Mutating a minibinder against ornithine cyclodeaminase

The target was ornithine cyclodeaminase from Eubacterium, possibly a single domain of it: MVLVNETGIRRVFSMRDAIEADCEAYRMFSSDEITVPLRTQIEAAGAGGVFCFMPAYSERLGIASVKTVNIFPGNVKFGITTLPSMVMTFDGETGVPSALLDGACITSLRTGAASGAALDLFGRKEAKVGALFGTGSQAKDQLCGMLEVRRLDRVYVYSRKKENREKFAEEMKEELGRELAACGTELIPAETPEEAVRDADLIITVTSSHSPVFDGSLVKPGAAVSCIGAYRPEMREIDDALLRRASKIYCDSVDAVLEEAGDLITPLAEGTIRREDITGDIGDCLLGKLPGRETEEEIIVFDSVGIGAQDLVTAYRVLERAKSAGVGQVWSVRQAPGREEK

The starting minibinder had this sequence: SSSSVDKMLKKLLKVVDEAIKNGEDFEALQDAVMDLIEDNEDDDDAQPVAFMVLDYGEKMGMEALREALQANNDDNDDLMALLAKFALQQQ

Folding the sequences together gives this model.
């Protein structure tokens, strides 16, 4: 099997690759081609932690996976991550282990790619202005996803603390300077949410907010909005005004979003929107079963919480790329007499 | 250095103490804890703790939460065990 860390994964697997993997995952999810059982959680009471095991299987791809996302807040006293995460893959025909991959890297890439996929599908072709709300650990790959799908004149960045948005903008100019320069894209830390949102054709929200992060009445006709940050019922990033103006509201999974994301749970319970105002799963749009953008003026919202299909397909394609490039450390569980596996 | 988890737990105790002192309900506490999470959104180590504390307080009540946080002076291991056990019951 192949062991691939973050450096190895990012060497062989681009944001374009991640967007393609997510689109395939969404299509496969809507086609019932991926088995995702309930996760298993095990308390480590003596250590003050929880183990989380998330299995998935695809017969068509010939792969099974288990993603571990463990929660150990006490790890800070050891100077290690409180969220250790790995993805292990198995050959779907033989059950033989095939890869061990950095789980945090897989999650970050497929999460940025979700916005890329939605903004590519629903964004106007002539989009010129982007807005990114949130400067946390997921924000870089979100920005990469946006930049991958449109050539923008500028991208505004907003977060509540001025120091945070300014630091993020400076860091991204260093880390993504070639991409920004190649497109002629200016990255601007906005002073207010209104400055960020008013002219934006493409909008991403990736905050931990419990209340709307901008005034939806200011959203420009024709905007596409990707809402990533809300994955708990008490979390919310978008307001009633935006939801009433949206012509289409897409989800990664309507069922999951209505269980987990306050963005839609709260306004649905309050009667601001109705169940029929929610268009459906993005996978059904990618399969041609539901309409994408039909007019230049419509506003389209994508709300996601992340689904296990993304992790499986992303891990599958990372493994393909790592094998093809000869990247990663080769390791064998059991060596046949005098032989080394490829 | 002193962990971001330790700093978060101290801030959470202060928020819970103030909510109880002011006669606030759990919804007001939730808003205050969420503001604290948003102020530290780039801290992946501290956020899970804040959510676990919030879940414990919702189920067990604000007084029980304060007692758990106060009992956890310089040793967080007992508190972490309590919160982890409760997180499993969330399912």
């Amino acid at each position: 099997m192949v062991l691939v860390n973050e450096t190895g994964i990012r060497r062989v697997f681009s944001m374009r690759d991640a967007i393609e993997a997510d689109c395939e995952a969404y299509r496969m999810f809507s086609s019932d081609e991926i088995t995702v059982p309930l996760r298993t959680q095990i308390e480590a009471a003596g250590a003050g932690g929880v183990f989380c095991f998330m299995p998935a299987y695809s017969e068509r791809l010939g792969i099974a996976s288990v993603k571990t996302v463990n929660i150990f807040p006490g790890n800070v006293k050891f100077g290690i991550t409180t969220l250790p995460s790995m993805v292990m893959t198995f050959d779907g025909e033989t059950g033989v282990p095939s890869a061990l991959l950095d789980g945090a890297c897989i999650t970050s890439l497929r999460t940025g790619a979700a916005s890329g996929a939605a903004l590519d599908l629903f964004g106007r072709k002539e989009a010129k202005v982007g807005a990114l709300f949130g400067t946390g650990s997921q924000a870089k790959d979100q920005l990469c996803g946006m930049l991958e799908v449109r050539r923008l004149d500028r991208v505004y960045v907003y977060s509540r603390k001025k120091e945070n948005r300014e630091k993020f903008a400076e860091e991204m100019k260093e880390e993504l300077g070639r991409e920004l320069a190649a497109c002629g894209t200016e990255l601007i830390p906005a002073e207010t949410p209104e400055e960020a949102v008013r002219d934006a054709d493409l909008i991403i929200t990736v905050t931990s907010s419990h209340s709307p992060v901008f005034d939806g009445s200011l959203v420009k006709p024709g905007a596409a909005v990707s809402c990533i940050g809300a994955y708990r019922p008490e979390m919310r990033e978008i307001d009633d005004a935006l939801l009433r103006r949206a012509s289409k509201i897409y989800c990664d999974s309507v069922d999951a979003v209505l269980e987990e994301a306050g963005d839609l749970i709260t306004p649905l319970a309050e009667g601001t929107i109705r169940r029929e105002d929610i268009t459906g799963d993005i996978g059904d749009c990618l399969l041609g079963k539901l309409p994408g953008r039909e007019t230049e003026e419509e506003i389209i919202v994508f709300d996601s919480v992340g689904i296990g299909a993304q992790d499986l397909v992303t891990a599958y394609r990372v493994l393909e790329r790592a094998k093809s490039a000869g990247v990663g450390q080769v390791w064998s569980v059991r060596q046949a007499p005098g032989r080394e596996e490829k | 250095s002193s962990s971001s988890v330790d700093k978060m737990l101290k801030k959470l105790l202060k928020v819970v103490d103030e909510a109880i002192k002011n006669g606030e309900d759990f919804e007001a506490l939730q808003d205050a804890v969420m503001d604290l999470i948003e102020d530290n959104e780039d801290d992946d180590d501290a956020q899970p703790v804040a959510f676990m504390v919030l879940d414990y307080g919702e189920k067990m009540g604000m007084e029980a939460l304060r007692e758990a946080l106060q009992a956890n002076n310089d040793d967080n291991d007992d508190l972490m065990a309590l919160l982890a056990k409760f997180a499993l019951q969330q399912q």

All structures and effects described here came from computation, not from experiment.

The first candidate carried D31K, which left the predicted affinity essentially conserved. In the binder's second helix, Lys31 lay against target His210 just as Asp31 had, while a hydrogen bond to that histidine passed from binder Glu38 to Asp35. Tolerance of a charge reversal suggested that the contact depended little on charge. The starting design remained the reference, the best design so far and the basis for the next candidate.

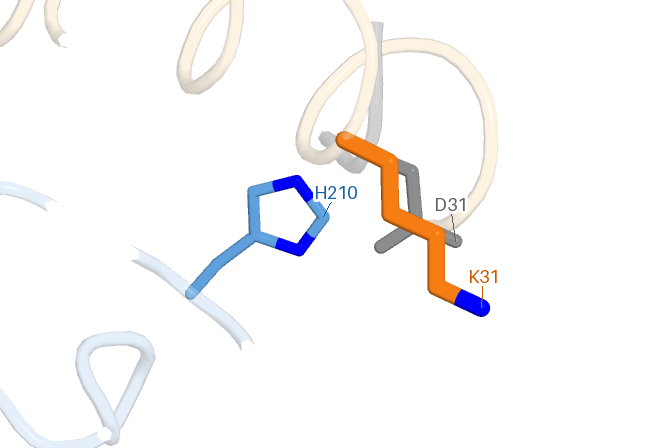
D31K beside target His210, with the old side chain in gray, the new one in orange and target residues in blue. Only one of the repeated predictions is pictured each time, with dashes for its possible hydrogen bonds; the discussion ignores those that don't recur across predictions.

Following D44T, the complex was predicted to be less stable. Asp44, in the binder's third helix, had formed a hydrogen bond with target Ser137. Threonine is uncharged and branches close to the backbone, so it may have been a poor substitute for the carboxylate. The threonine variant could not be placed reliably, however, which left this explanation tentative. Asp44 was retained.

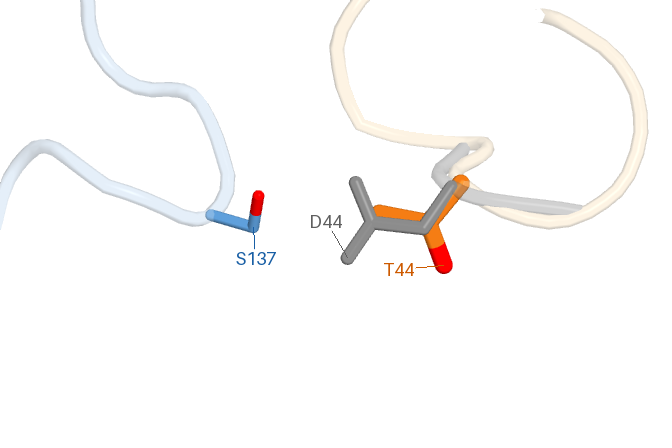
D44T with target Ser137.

According to the model, D31E likely had little effect on binding. The longer acid still rested on target His210, and binder Met34 gained a contact with target Glu234. Aspartate, lysine and glutamate had thus served about equally at position 31, and the reference was unchanged.

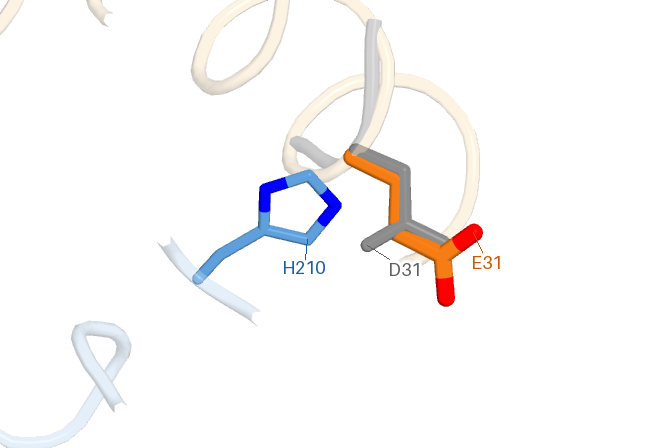
D31E with target His210.

With M80L adopted, the target was expected to be held more tightly. Met80, in the binder's fifth helix, had touched target Gly48 and Pro73. Leucine kept the proline contact, and binder Val5 now reached that ring too. A shorter, less flexible hydrophobic side chain may have fitted this nonpolar surface more neatly. This candidate became the reference.

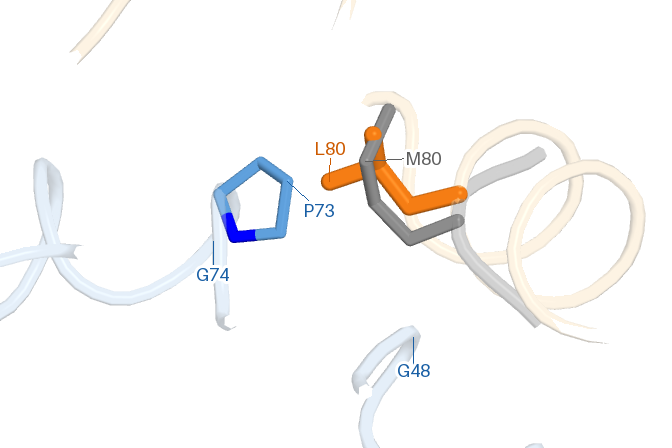
M80L with target Gly48, Pro73 and Gly74.

Following L88T, the binder was predicted to bind more strongly. Leu88, in the binder's C-terminal loop, had lain against target Gln41 and Glu43, whereas threonine only grazed target Arg39 and Gln41. The sparser contacts did not explain the gain, although a small polar residue may have suited these polar surroundings better. The mutation was carried forward.

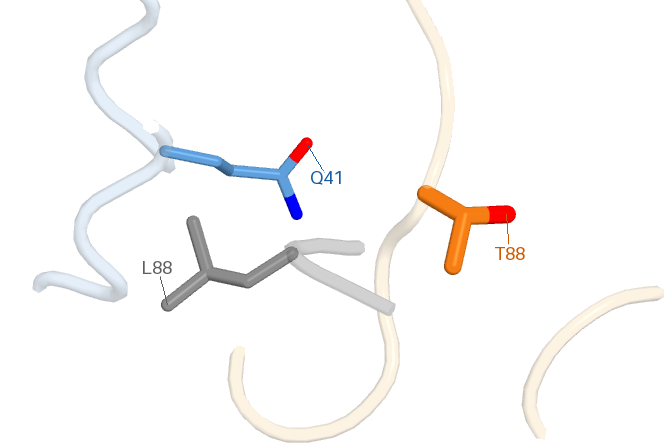
L88T near target Gln41, with the old binder superimposed on the new pose.

As for D35E/E58K/Q89R, the binder ended up binding better in the prediction. In the second helix, Asp35 had been hydrogen bonded to target His210. The longer Glu35 lay against that ring and formed a salt bridge with target Arg160. Position 58, in the third helix, made no lasting contact before or after. In the terminal loop, Gln89 had brushed target Gln41, Cys52 and Ile71, while Arg89 settled against target Arg232. The salt bridge was a plausible contributor, but no mutation was tested alone. All three entered the reference.

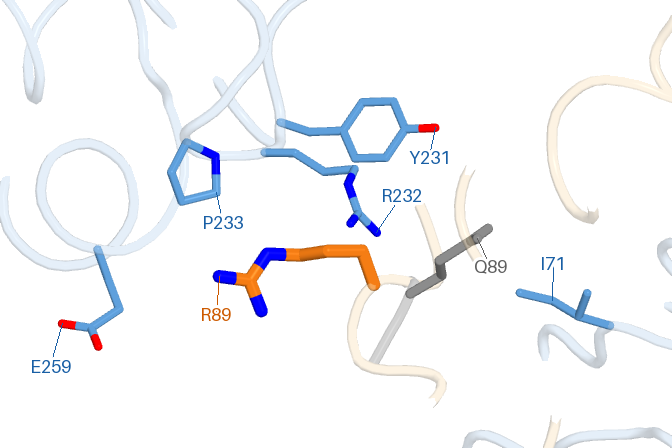
Q89R with target Ile71, Tyr231, Arg232, Pro233 and Glu259.

Introduced into the binder, A84V compromised the predicted affinity. Ala84, in the fifth helix, sat against target Gly48 and Gly49. Valine additionally reached target Val50 and Pro73, but binder Val5 and Met52 lost that proline, and binder Asp31 lost target His210. Glycines let a helix approach very closely, so the larger side chain probably acted as a wedge. Alanine was kept.

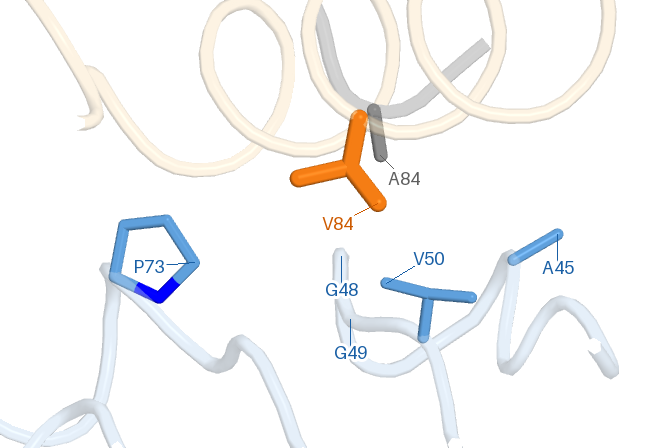
A84V with target Ala45, Gly48, Gly49, Val50 and Pro73.

Following L80N, the modelled complex was less stable. In the current reference, binder Leu80 touched both Gly48 and Pro73 of the target, and asparagine exchanged these for target Ala47. The salt bridge from binder Asp77 to target Lys77 also disappeared. A polar amide apparently could not replace the hydrophobic contact that methionine and leucine had made with the proline, and Leu80 stayed.

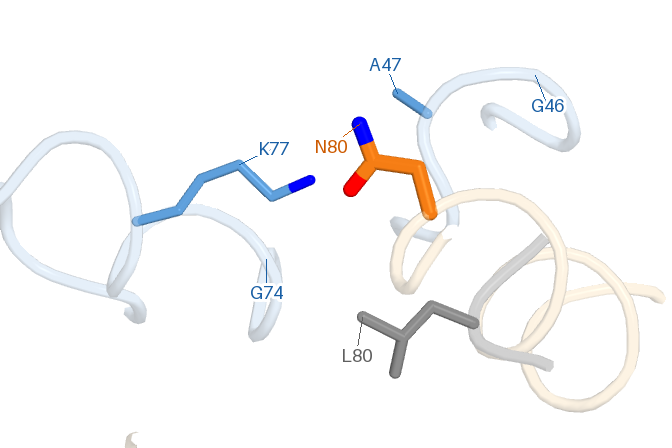
L80N with target Gly46, Ala47, Gly74 and Lys77, the old binder being overlaid on the new pose.

The model indicated that A84M likely diminished binding by a large margin. Methionine extended beyond alanine's glycine contacts to target Val50, Ile71 and Pro73, while binder Leu80 lost target Gly48. As with valine, touching more of the target brought no benefit, presumably because the extra bulk disturbed the seating of the helix. The candidate was discarded.

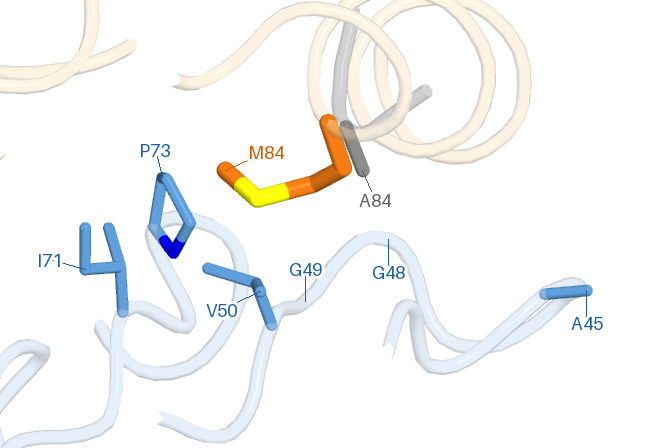
A84M with target Ala45, Gly48, Gly49, Val50, Ile71 and Pro73.

With P48V in place, a tighter hold on the target was predicted. Both proline and valine, in the binder's third helix, contacted target Leu83. Valine restored a backbone NH and may have let the helix settle differently while preserving the hydrophobic contact. Elsewhere, binder Glu41 gained contact with target Thr135 and a hydrogen bond to target Ser159, and binder Thr88 formed one with target Arg232. Although binder Val5 and Lys85 lost contacts, this became the reference.

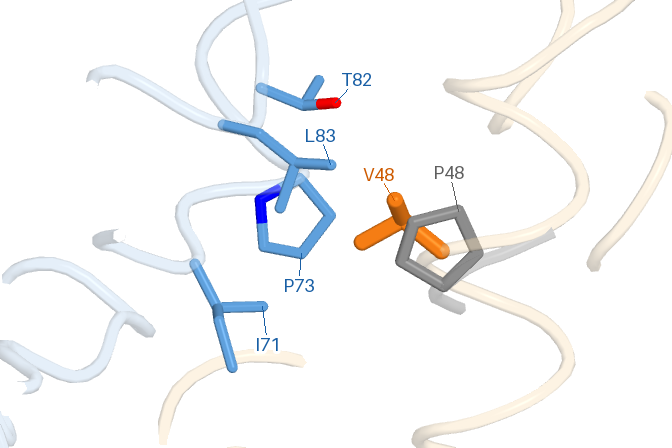
P48V with target Ile71, Pro73, Thr82 and Leu83.

Following A84V on this new background, the binder was predicted to bind far more weakly. Valine again added target Val50 and Pro73 to the glycine contacts, while binder Val49 lost Pro73 and binder Leu80 lost Gly48. The result strengthened the inference that this site had little spare room, and the reference stood.

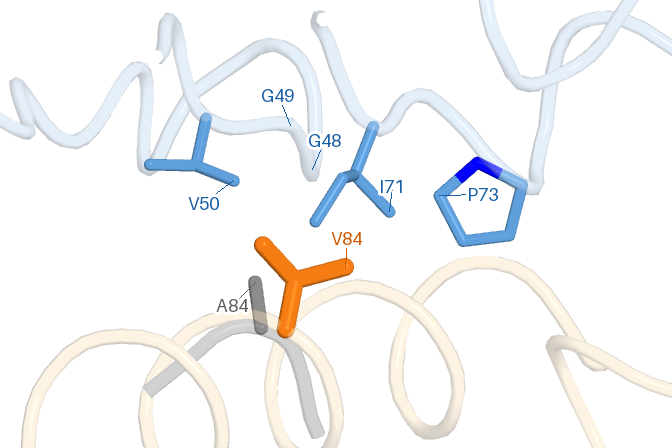
A84V with target Gly48, Gly49, Val50, Ile71 and Pro73.

As for D39S, the computed binding was worse. Asp39, in the binder's second helix, had made a salt bridge with target Arg160 and a backbone hydrogen bond with target Lys161. Serine preserved only the latter. Removing a negative charge beside these basic residues was the likely cost, though some distant packing was lost as well. Asp39 was retained.

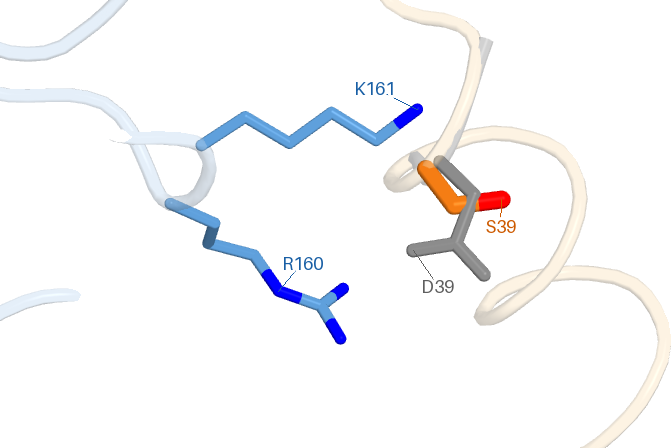
D39S with target Arg160 and Lys161.

Introducing Q91R roughly conserved the predicted affinity. The binder's terminal glutamine had only skimmed target Thr107 and Tyr231. Arginine lay along target Ile228 and Tyr231 and donated a hydrogen bond to the Ile228 backbone. These additions brought no clear gain, perhaps because ordering a flexible chain end carries a cost, and the mutation was not adopted.

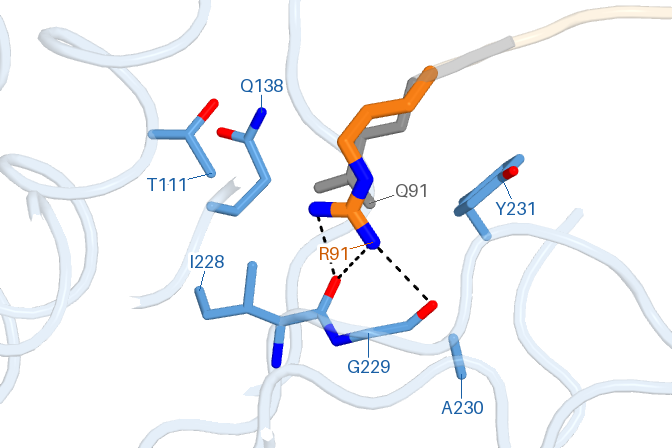
Q91R with target Thr111, Gln138, Ile228, Gly229, Ala230 and Tyr231.

Following S2E, the complex was computed to be about equally stable. Neither serine nor glutamate, near the binder's N terminus, engaged the target persistently, so the added charge had no evident partner. Binder Leu80 lost its contact with target Gly48 without apparent penalty. Ser2 remained.

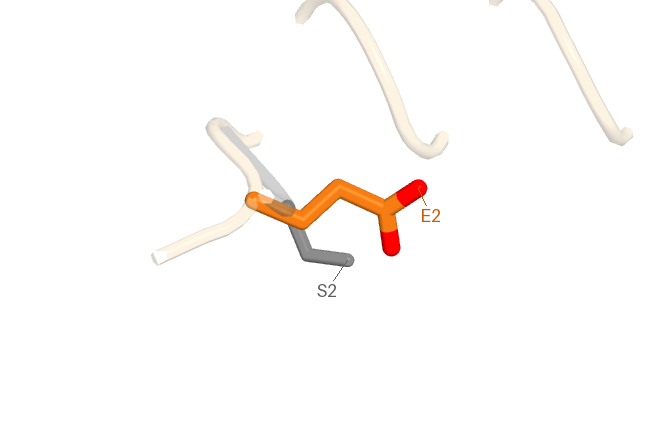
S2E, with no target residue near enough to be drawn.

By the model's account, A84V/Q90V/Q91R likely diminished binding. Binder Val84 once more reached past the glycines to target Val50 and Pro73. In the terminal loop, Val90 kept the glutamine's contact with target Ile71 but lost target Leu83, and Arg91 merely brushed target Tyr231. The hydrogen bond from binder Thr88 to target Arg232 vanished too. The single mutants pointed to A84V as the probable cause, although Q90V was never tested separately. None was kept.

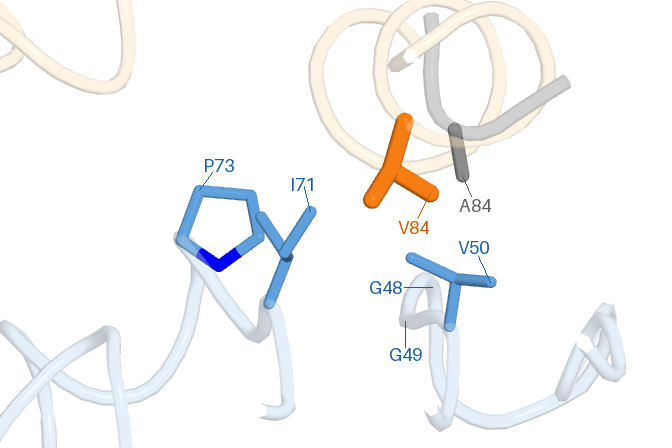
A84V from the triple mutant, with target Gly48, Gly49, Val50, Ile71 and Pro73.

With D42N/V48L/Q91R, the target was expected to be held about as tightly as before. Asp42, in the loop after the binder's second helix, had scarcely reached target Asn164. Asn42 lay against it and hydrogen bonded to target Thr135 and the Gly136 backbone, while binder Glu41 gave up the Thr135 backbone for those of target Arg160 and Lys161. Binder Leu48 added target Ile71 to its Leu83 contact, and Arg91 again engaged target Ile228 and Tyr231. Gains and losses may have cancelled, and the reference was unchanged.

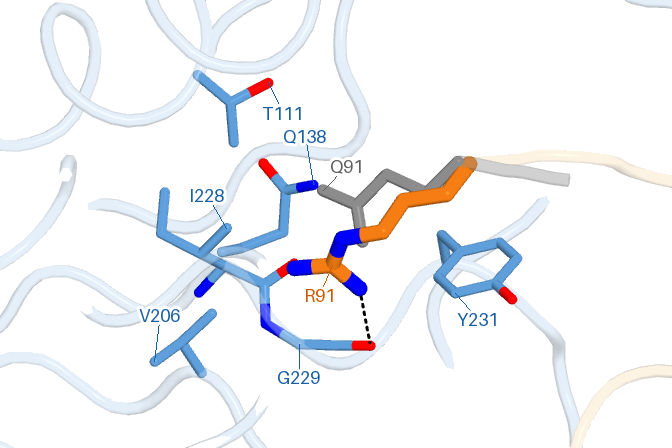
Q91R from the triple mutant, with target Thr111, Gln138, Val206, Ile228, Gly229 and Tyr231.

The best design overall therefore carried D35E/P48V/E58K/M80L/L88T/Q89R. It had a confidently modelled interface and was predicted to bind far better than the start. In this complex, binder Lys58 formed a salt bridge with target Glu234, and binder Arg89 formed one with target Glu260, although both also lay near target arginines.

Its sequence was: SSSSVDKMLKKLLKVVDEAIKNGEDFEALQDAVMELIEDNEDDDDAQVVAFMVLDYGKKMGMEALREALQANNDDNDDLLALLAKFATRQQ

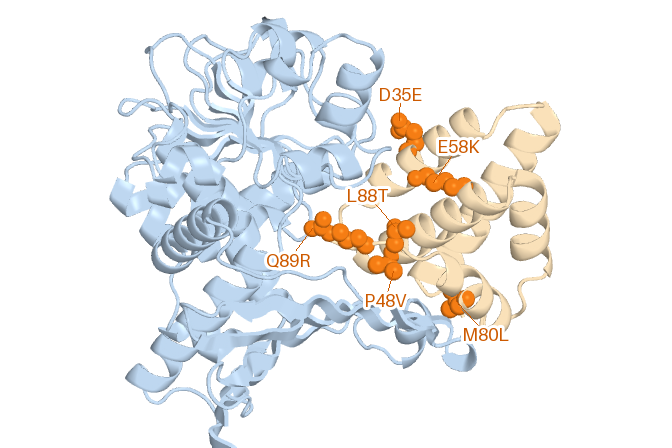
The final complex, with the target in pale blue, the binder in pale orange and the side chains that differ from the start as orange spheres.

Taken together, the predictions favored acidic binder residues at 35, 38 and 39 around target Arg160, with Asp44 facing target Ser137 and Glu41 bonding to target Thr135 and Ser159. Binder Asp55 and Asp77, which were never varied, paired with target Arg232 and Lys77. The nonpolar surface around target Pro73 and Leu83 was best served by moderately sized hydrophobic residues, leucine at binder position 80 and valine at 48, while threonine was preferred to leucine at 88. Binder positions 2, 31 and 91 tolerated the changes tried. The predictions disfavored removing the acids at 39 or 44, placing a polar amide at 80 and, most consistently, enlarging Ala84 where it met target Gly48 and Gly49.